The target is a DUF1127 domain-containing protein from Methylocystaceae.

Target sequence: MLCTTRTPRRRVRQVSTLDAMTESLRGLRARQDCVTEDDLKREGFTSAELAAHGEEARARVRRLEHAQAH

Starting nanobody, numbered sequentially along the chain: QVQLVESGGGLVQAGGSLRLSCAASGRTSSIDAMGWFRQAPGKEREIVGAIKWRAGITYYADSVRGRVTISRDYAQNTVYLQMNSLKPEDTAVYYCAADLRPNYRINEDPSYYDYWGQGTQVTVSS

Computed backbone of the complex, before any changes:
Amino acid sequence: MLCTTRTPRRRVRQVSTLDAMTESLRGLRARQDCVTEDDLKREGFTSAELAAHGEEARARVRRLEHAQAH
Amino acid sequence: QVQLVESGGGLVQAGGSLRLSCAASGRTSSIDAMGWFRQAPGKEREIVGAIKWRAGITYYADSVRGRVTISRDYAQNTVYLQMNSLKPEDTAVYYCAADLRPNYRINEDPSYYDYWGQGTQVTVSS
């Protein structure tokens, strides 16, 4: 690598808002029985994002928790 | 009003392992994410990985592929960076940083991190 060569642009792992919300909900569930919308807002989700994805994210977590029980 | 202190750096042989620690103090309840960064001589500071403080979600840069693990001890306000299969190109000053702004995505850019430790030197010899 030449010292003058521009470093390639670093990529942040791309995840959809729904995927991120599902992961956040799973992580918080590992520490607490109830995860509220305020808990998710503290993670950085907006009210609009919670309205758009909240039901599906919670459904995904329920399915994942059910699958782990098997 | 968050203080970060790294420790655990040193000299290690290629192929070896090293565990870095970052102890946080002050207003630690405000932390959203903790990041590990490194800067080798003549290079820009780059992310190694990060962890969402409350949710525990981790992110790792491609350059450390499967060789590092970030964990936290929530009760001790401490984050760890376990590095395995170390290579000479891992030689750098390693920094711990805290981002207090709520963001569900991990920030890779150092400019988003409000508080920084002093850094700890890691030197990997062949």

All structures and binding outcomes here are a computational model's predictions, not experimental observations.

Problem 1. The first round makes the change p.Pro102Tyr in the starting nanobody, which is the initial template. Pro102, in CDR3, only grazes target residues Lys41 to Gly44. What does an aromatic side chain do here?

Solution. Predicted affinity is far lower, so the template keeps Pro102. The variant cannot be placed reliably on the target, leaving its contacts unknown. Proline restricts the backbone, so it may matter more for shaping CDR3 than for touching the target.

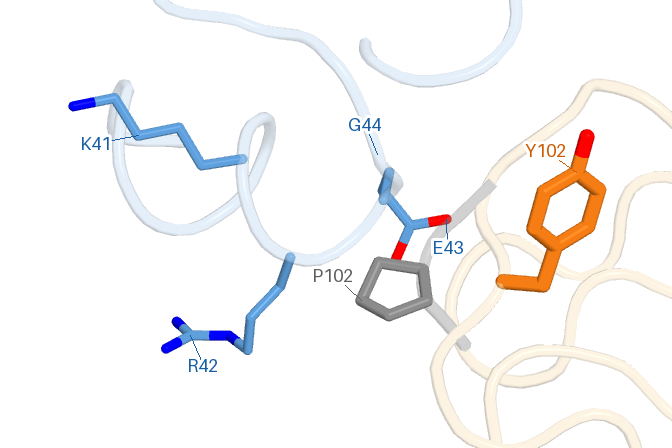
The change p.Pro102Tyr overlaid on the template's pose, with the old side chain gray, the new one orange, and target Lys41 to Gly44 blue. The close-ups each come from a single predicted structure, whose polar contacts are dashed; a bond that most other predictions lack is treated as absent in the text.

Problem 2. Binder Lys52, in CDR2, forms a salt bridge with target Glu43 and hydrogen-bonds to its backbone. How does p.Lys52His fare?

Solution. It scores far below the template and is dropped. No dependable bound structure emerges. Histidine is shorter than lysine and mostly uncharged at neutral pH, so it probably supplies neither the reach nor the charge that suits Glu43.

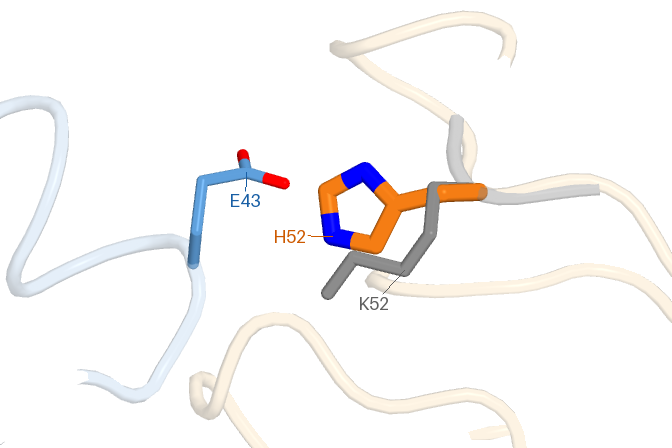
The change p.Lys52His overlaid on the template's pose, beside target Glu43.

Problem 3. The change p.Pro102Lys puts a positive charge in CDR3, where proline brushes target Lys41, Arg42, Glu43 and Gly44. What follows?

Solution. It is predicted to impair binding severely, and proline stays. The binding geometry is uncertain. Repulsion from target Lys41 and Arg42 is conceivable, but neutral tyrosine also fares badly, so losing proline's backbone constraint is the simpler inference.

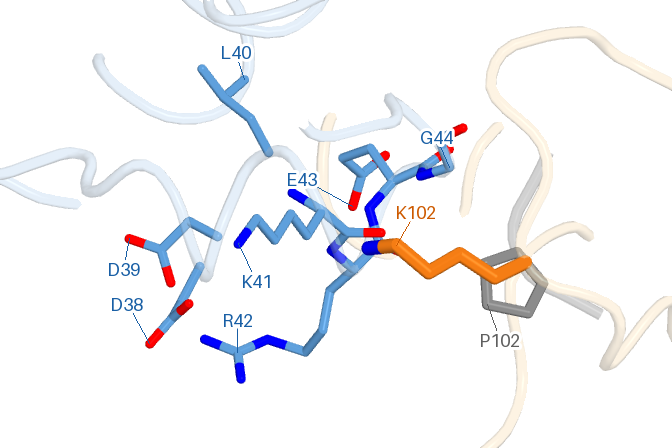
The change p.Pro102Lys overlaid on the template's pose, with target Asp38 to Gly44.

Problem 4. This round tries p.Tyr112Lys. Binder Tyr112 lies in CDR3 and has no persistent contact with the target. How does the variant compare?

Solution. Predicted affinity is higher, and the variant becomes the template. Lys112 has no persistent target contact either, so the contacts do not explain the gain. An indirect effect on loop conformation or overall charge is possible.

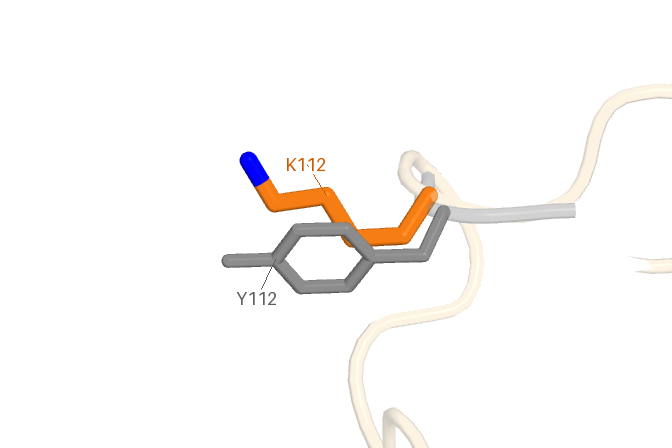
The change p.Tyr112Lys, with no target residue near enough to draw.

Problem 5. Binder Ile57, in CDR2, rests against Glu23 and Ser24 on a target helix. What happens with p.Ile57Asn, which is similar in size but polar?

Solution. The variant falls far below the template, which retains Ile57. Its position on the target is unresolved. Even polar target residues offer carbon surfaces for packing, and isoleucine probably covers these better than an amide that must shed water to do so.

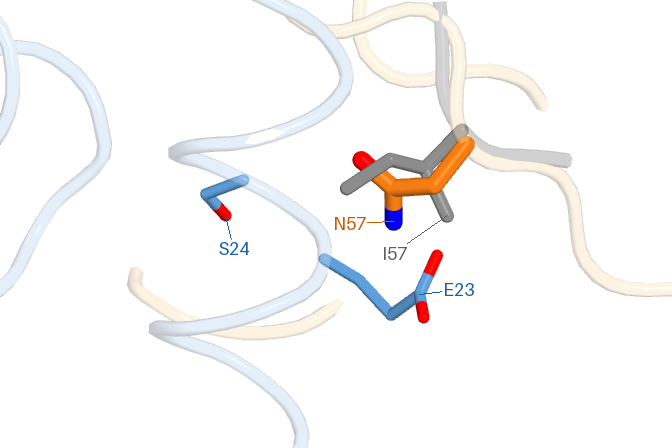
The change p.Ile57Asn overlaid on the template's pose, with target Glu23 and Ser24.

Problem 6. The change p.Ile106Ala trims a CDR3 side chain that has only glancing contact with target Gln14. What is the effect?

Solution. Predicted affinity is much lower, and the change is discarded. There is no trustworthy complex to inspect, and so faint an original contact hardly explains the loss. Ile106 may instead support the loop's fold within the nanobody.

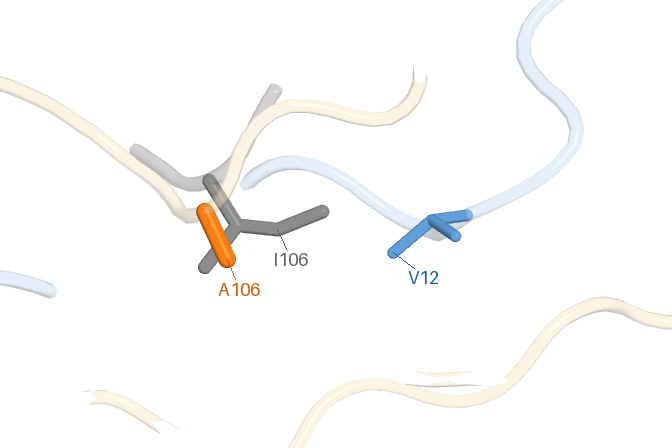
The change p.Ile106Ala overlaid on the template's pose, near target Val12.

Problem 7. Binder Glu108, in CDR3, lies against target loop residues Arg10, Arg11 and Val12, and hydrogen-bonds to the backbone of the latter two. How does p.Glu108Val compare?

Solution. It is predicted to impair binding greatly, so Glu108 remains. The bound arrangement is unreliable. Valine's side chain cannot accept hydrogen bonds, and it lacks the negative charge that probably suits this arginine-rich stretch.

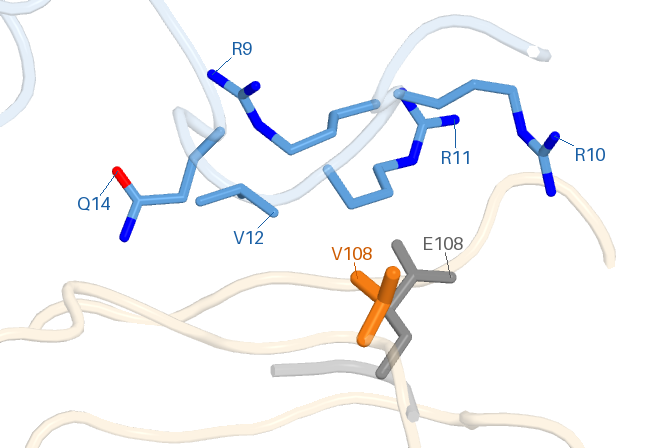
The change p.Glu108Val, with target Arg9 to Val12 and Gln14.

Problem 8. In CDR3, binder Arg105 hydrogen-bonds to the backbone of Val15 in a target loop. What does p.Arg105His do?

Solution. The variant scores far below the template and is set aside. Its contacts cannot be assigned with confidence. Histidine can donate a hydrogen bond, but it may be too short to reach the backbone that arginine does.

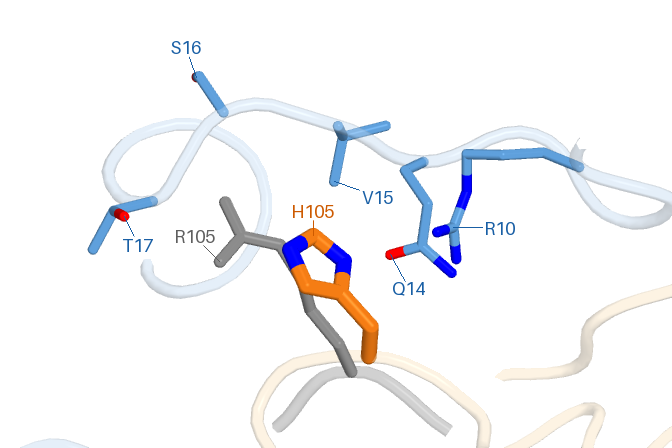
The change p.Arg105His overlaid on the template's pose, with target Arg10 and Gln14 to Thr17.

Problem 9. Binder Arg54, in CDR2, forms a salt bridge with target Glu43. It also lies against the like-charged target Arg42 and hydrogen-bonds to that residue's backbone, while its own backbone bonds to target Arg31. What comes of p.Arg54Gln?

Solution. Predicted affinity is far lower, and the template is unchanged. No convincing binding mode is found. Glutamine removes any repulsion from Arg42, but the salt bridge and the long side chain's packing apparently count for more.

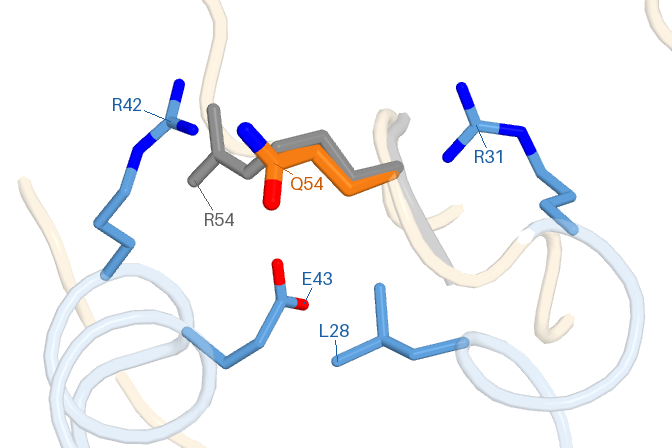
The change p.Arg54Gln overlaid on the template's pose, with target Leu28, Arg31, Arg42 and Glu43.

Problem 10. Binder Asn103, in CDR3, hydrogen-bonds to target Glu43, backbone to backbone. How does a round with p.Asn103Tyr turn out?

Solution. It scores far below the template, so Asn103 is kept. Tyr103 only skims target Glu43 and Gly44, and the backbone bond is gone. Elsewhere, binder Lys52 loses its salt bridge to Glu43, and binder Arg65 comes near the like-charged target Arg13. The bulky ring probably shifts the loop and disturbs the fit around Glu43, suggesting that even a backbone contact depends on the side chain.

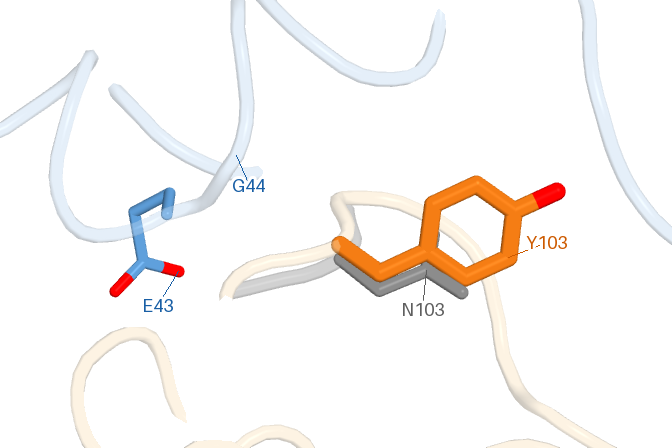
The change p.Asn103Tyr, with target Glu43 and Gly44.

Problem 11. The change p.Lys52Met puts a neutral chain of similar shape in place of the CDR2 lysine that engages the charge and backbone of target Glu43. What results?

Solution. A large loss of affinity is predicted, and lysine stays. The variant has no well-defined placement. Since methionine preserves much of the length yet fares badly, as histidine does, the charged amino group is probably what matters.

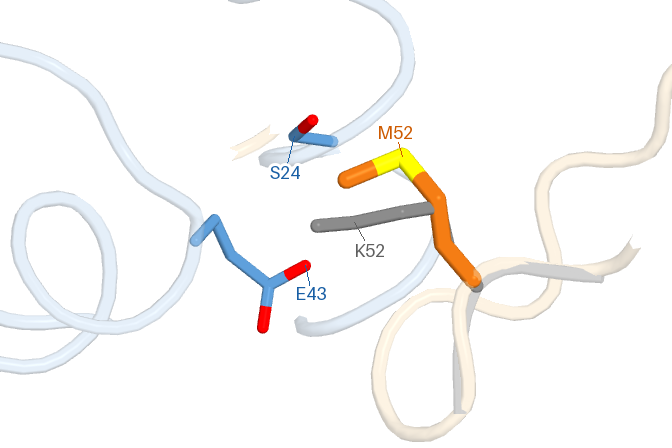
The change p.Lys52Met overlaid on the template's pose, with target Ser24 and Glu43.

Problem 12. Binder Ala55, in CDR2, sits against Leu28 on a target helix. What does the larger hydrophobic side chain of p.Ala55Ile bring?

Solution. Predicted affinity is much lower, so Ala55 is retained. The modelled complex is too uncertain to read contacts from. Isoleucine suits leucine chemically, but there may be room here for little more than a methyl group.

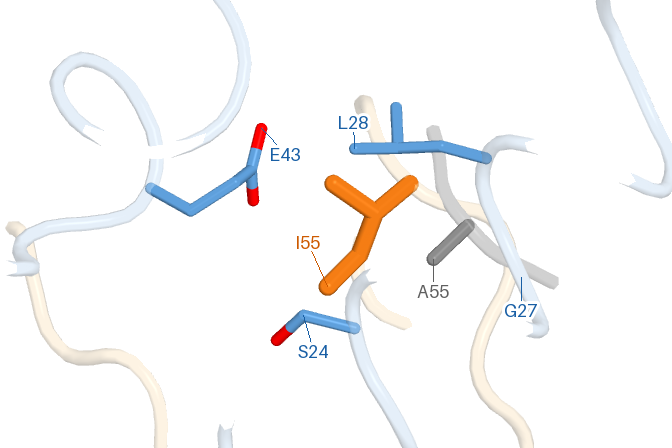
The change p.Ala55Ile, with target Ser24, Gly27, Leu28 and Glu43.

Problem 13. This round makes p.Arg105Ser, placing a small hydroxyl side chain where the CDR3 arginine bonds to the backbone of target Val15. How does it fare?

Solution. It is predicted to impair binding sharply and is not carried forward. No reliable structure of the pair results. Serine and histidine can both hydrogen-bond, so their shared outcome suggests a need for arginine's length, its charge, or both.

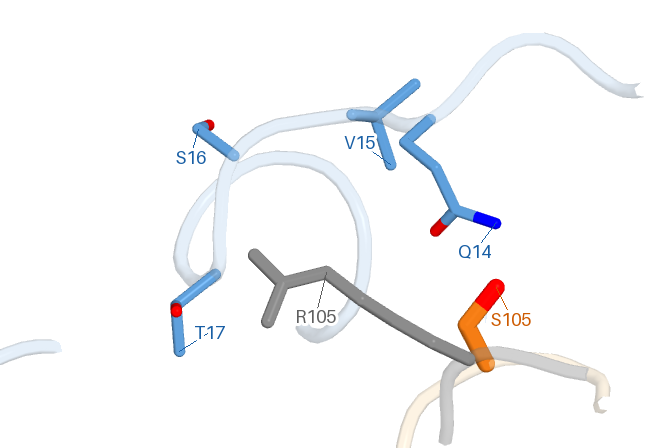
The change p.Arg105Ser overlaid on the template's pose, with target Gln14 to Thr17.

Problem 14. The change p.Ala55Asp introduces a carboxylate where the CDR2 alanine meets target Leu28. Where does this variant stand?

Solution. It scores far below the template, and alanine again stays. How it would sit on the target is unclear. Burying a charge against leucine is generally costly, though limited space would account for both this result and the isoleucine one.

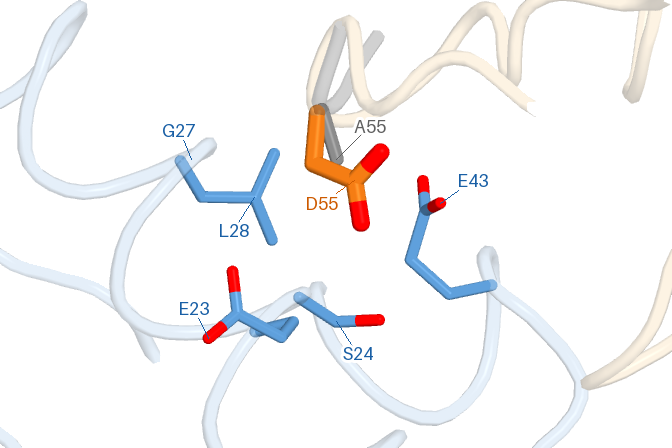
The change p.Ala55Asp overlaid on the template's pose, with target Glu23, Ser24, Gly27, Leu28 and Glu43.

Problem 15. In the current template, Tyr59 of CDR2 leans on Val12 in a target loop. What happens when p.Tyr59Asn exchanges the ring for a short amide?

Solution. The change is predicted to improve binding and joins Lys112 in the template. Asn59 hydrogen-bonds to the backbone of target Arg13, and binder framework residue Arg65 now lies against Arg13 despite their like charges. Loops often leave backbone groups free for bonding, so a compact amide may suit this spot better than a ring. The added packing could also contribute.

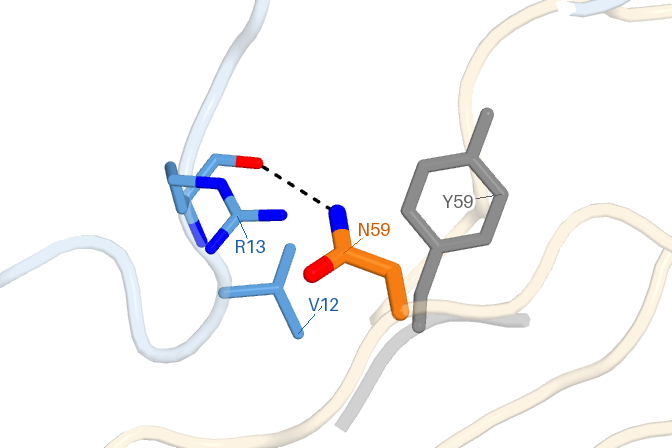
The change p.Tyr59Asn, with target Val12 and Arg13.

Problem 16. Arg54 of CDR2 still pairs with target Glu43, rests against target Arg42 and bonds to the latter's backbone. What does the broad aromatic ring of p.Arg54Trp do?

Solution. Predicted affinity is far lower, and Arg54 is kept. The variant's binding mode is undetermined. Tryptophan can stack on arginine, but like glutamine it cannot form a salt bridge, which points to pairing with Glu43 as a likely requirement.

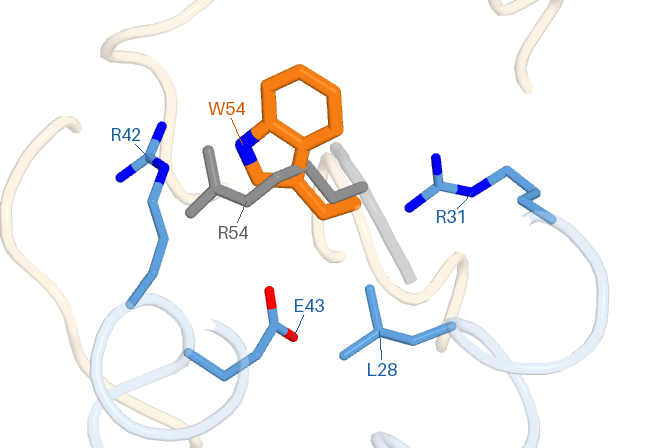
The change p.Arg54Trp, with target Leu28, Arg31, Arg42 and Glu43.

The best design overall carries p.Tyr59Asn + p.Tyr112Lys. Its predicted affinity is far higher than the starting nanobody's, and its interface is modelled with confidence.

Final sequence: QVQLVESGGGLVQAGGSLRLSCAASGRTSSIDAMGWFRQAPGKEREIVGAIKWRAGITNYADSVRGRVTISRDYAQNTVYLQMNSLKPEDTAVYYCAADLRPNYRINEDPSKYDYWGQGTQVTVSS

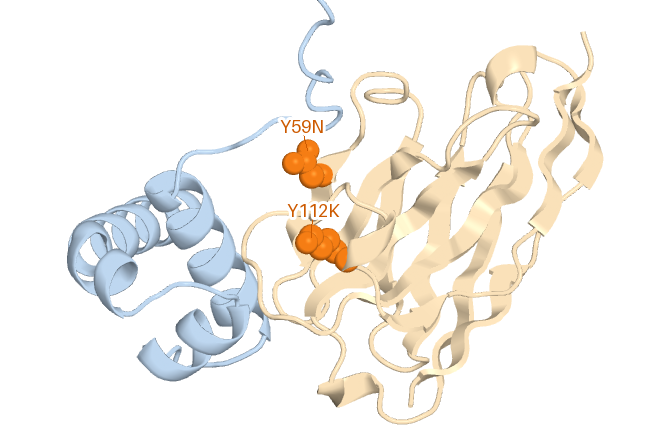
The whole final complex, with the target pale blue, the binder pale orange, and the side chains from p.Tyr59Asn + p.Tyr112Lys as orange spheres.

The predictions favor a binder that surrounds target Glu43 with long, positive side chains at positions 52 and 54 and backbone hydrogen bonds from Asn103 and Tyr104. Binder Tyr104 also bonds to target Thr17 and Glu49 and nestles against Ala20 and Phe45, although no round tests it. Along the target helix from Glu23 to Leu28, the preferred binder residues are a small alanine at 55 and a hydrophobic isoleucine at 57.

For the target's arginine-rich loop, the predictions favor side chains that bond to its backbone: binder Asn59 to Arg13, Arg105 to Val15, and Glu108 to Arg11. The binder's framework adds untested contacts there, with Glu46 and Asp62 engaging target Arg11 and Ile47 meeting target Val12. Lysine is preferred over tyrosine at binder position 112, for no evident contact reason.

On the binder, the predictions argue against removing the charges at 52, 54, 105 or 108, enlarging 55 or 103, and making 57 polar. They also favor keeping Pro102 and Ile106, which hardly meet the target but may hold CDR3 in shape.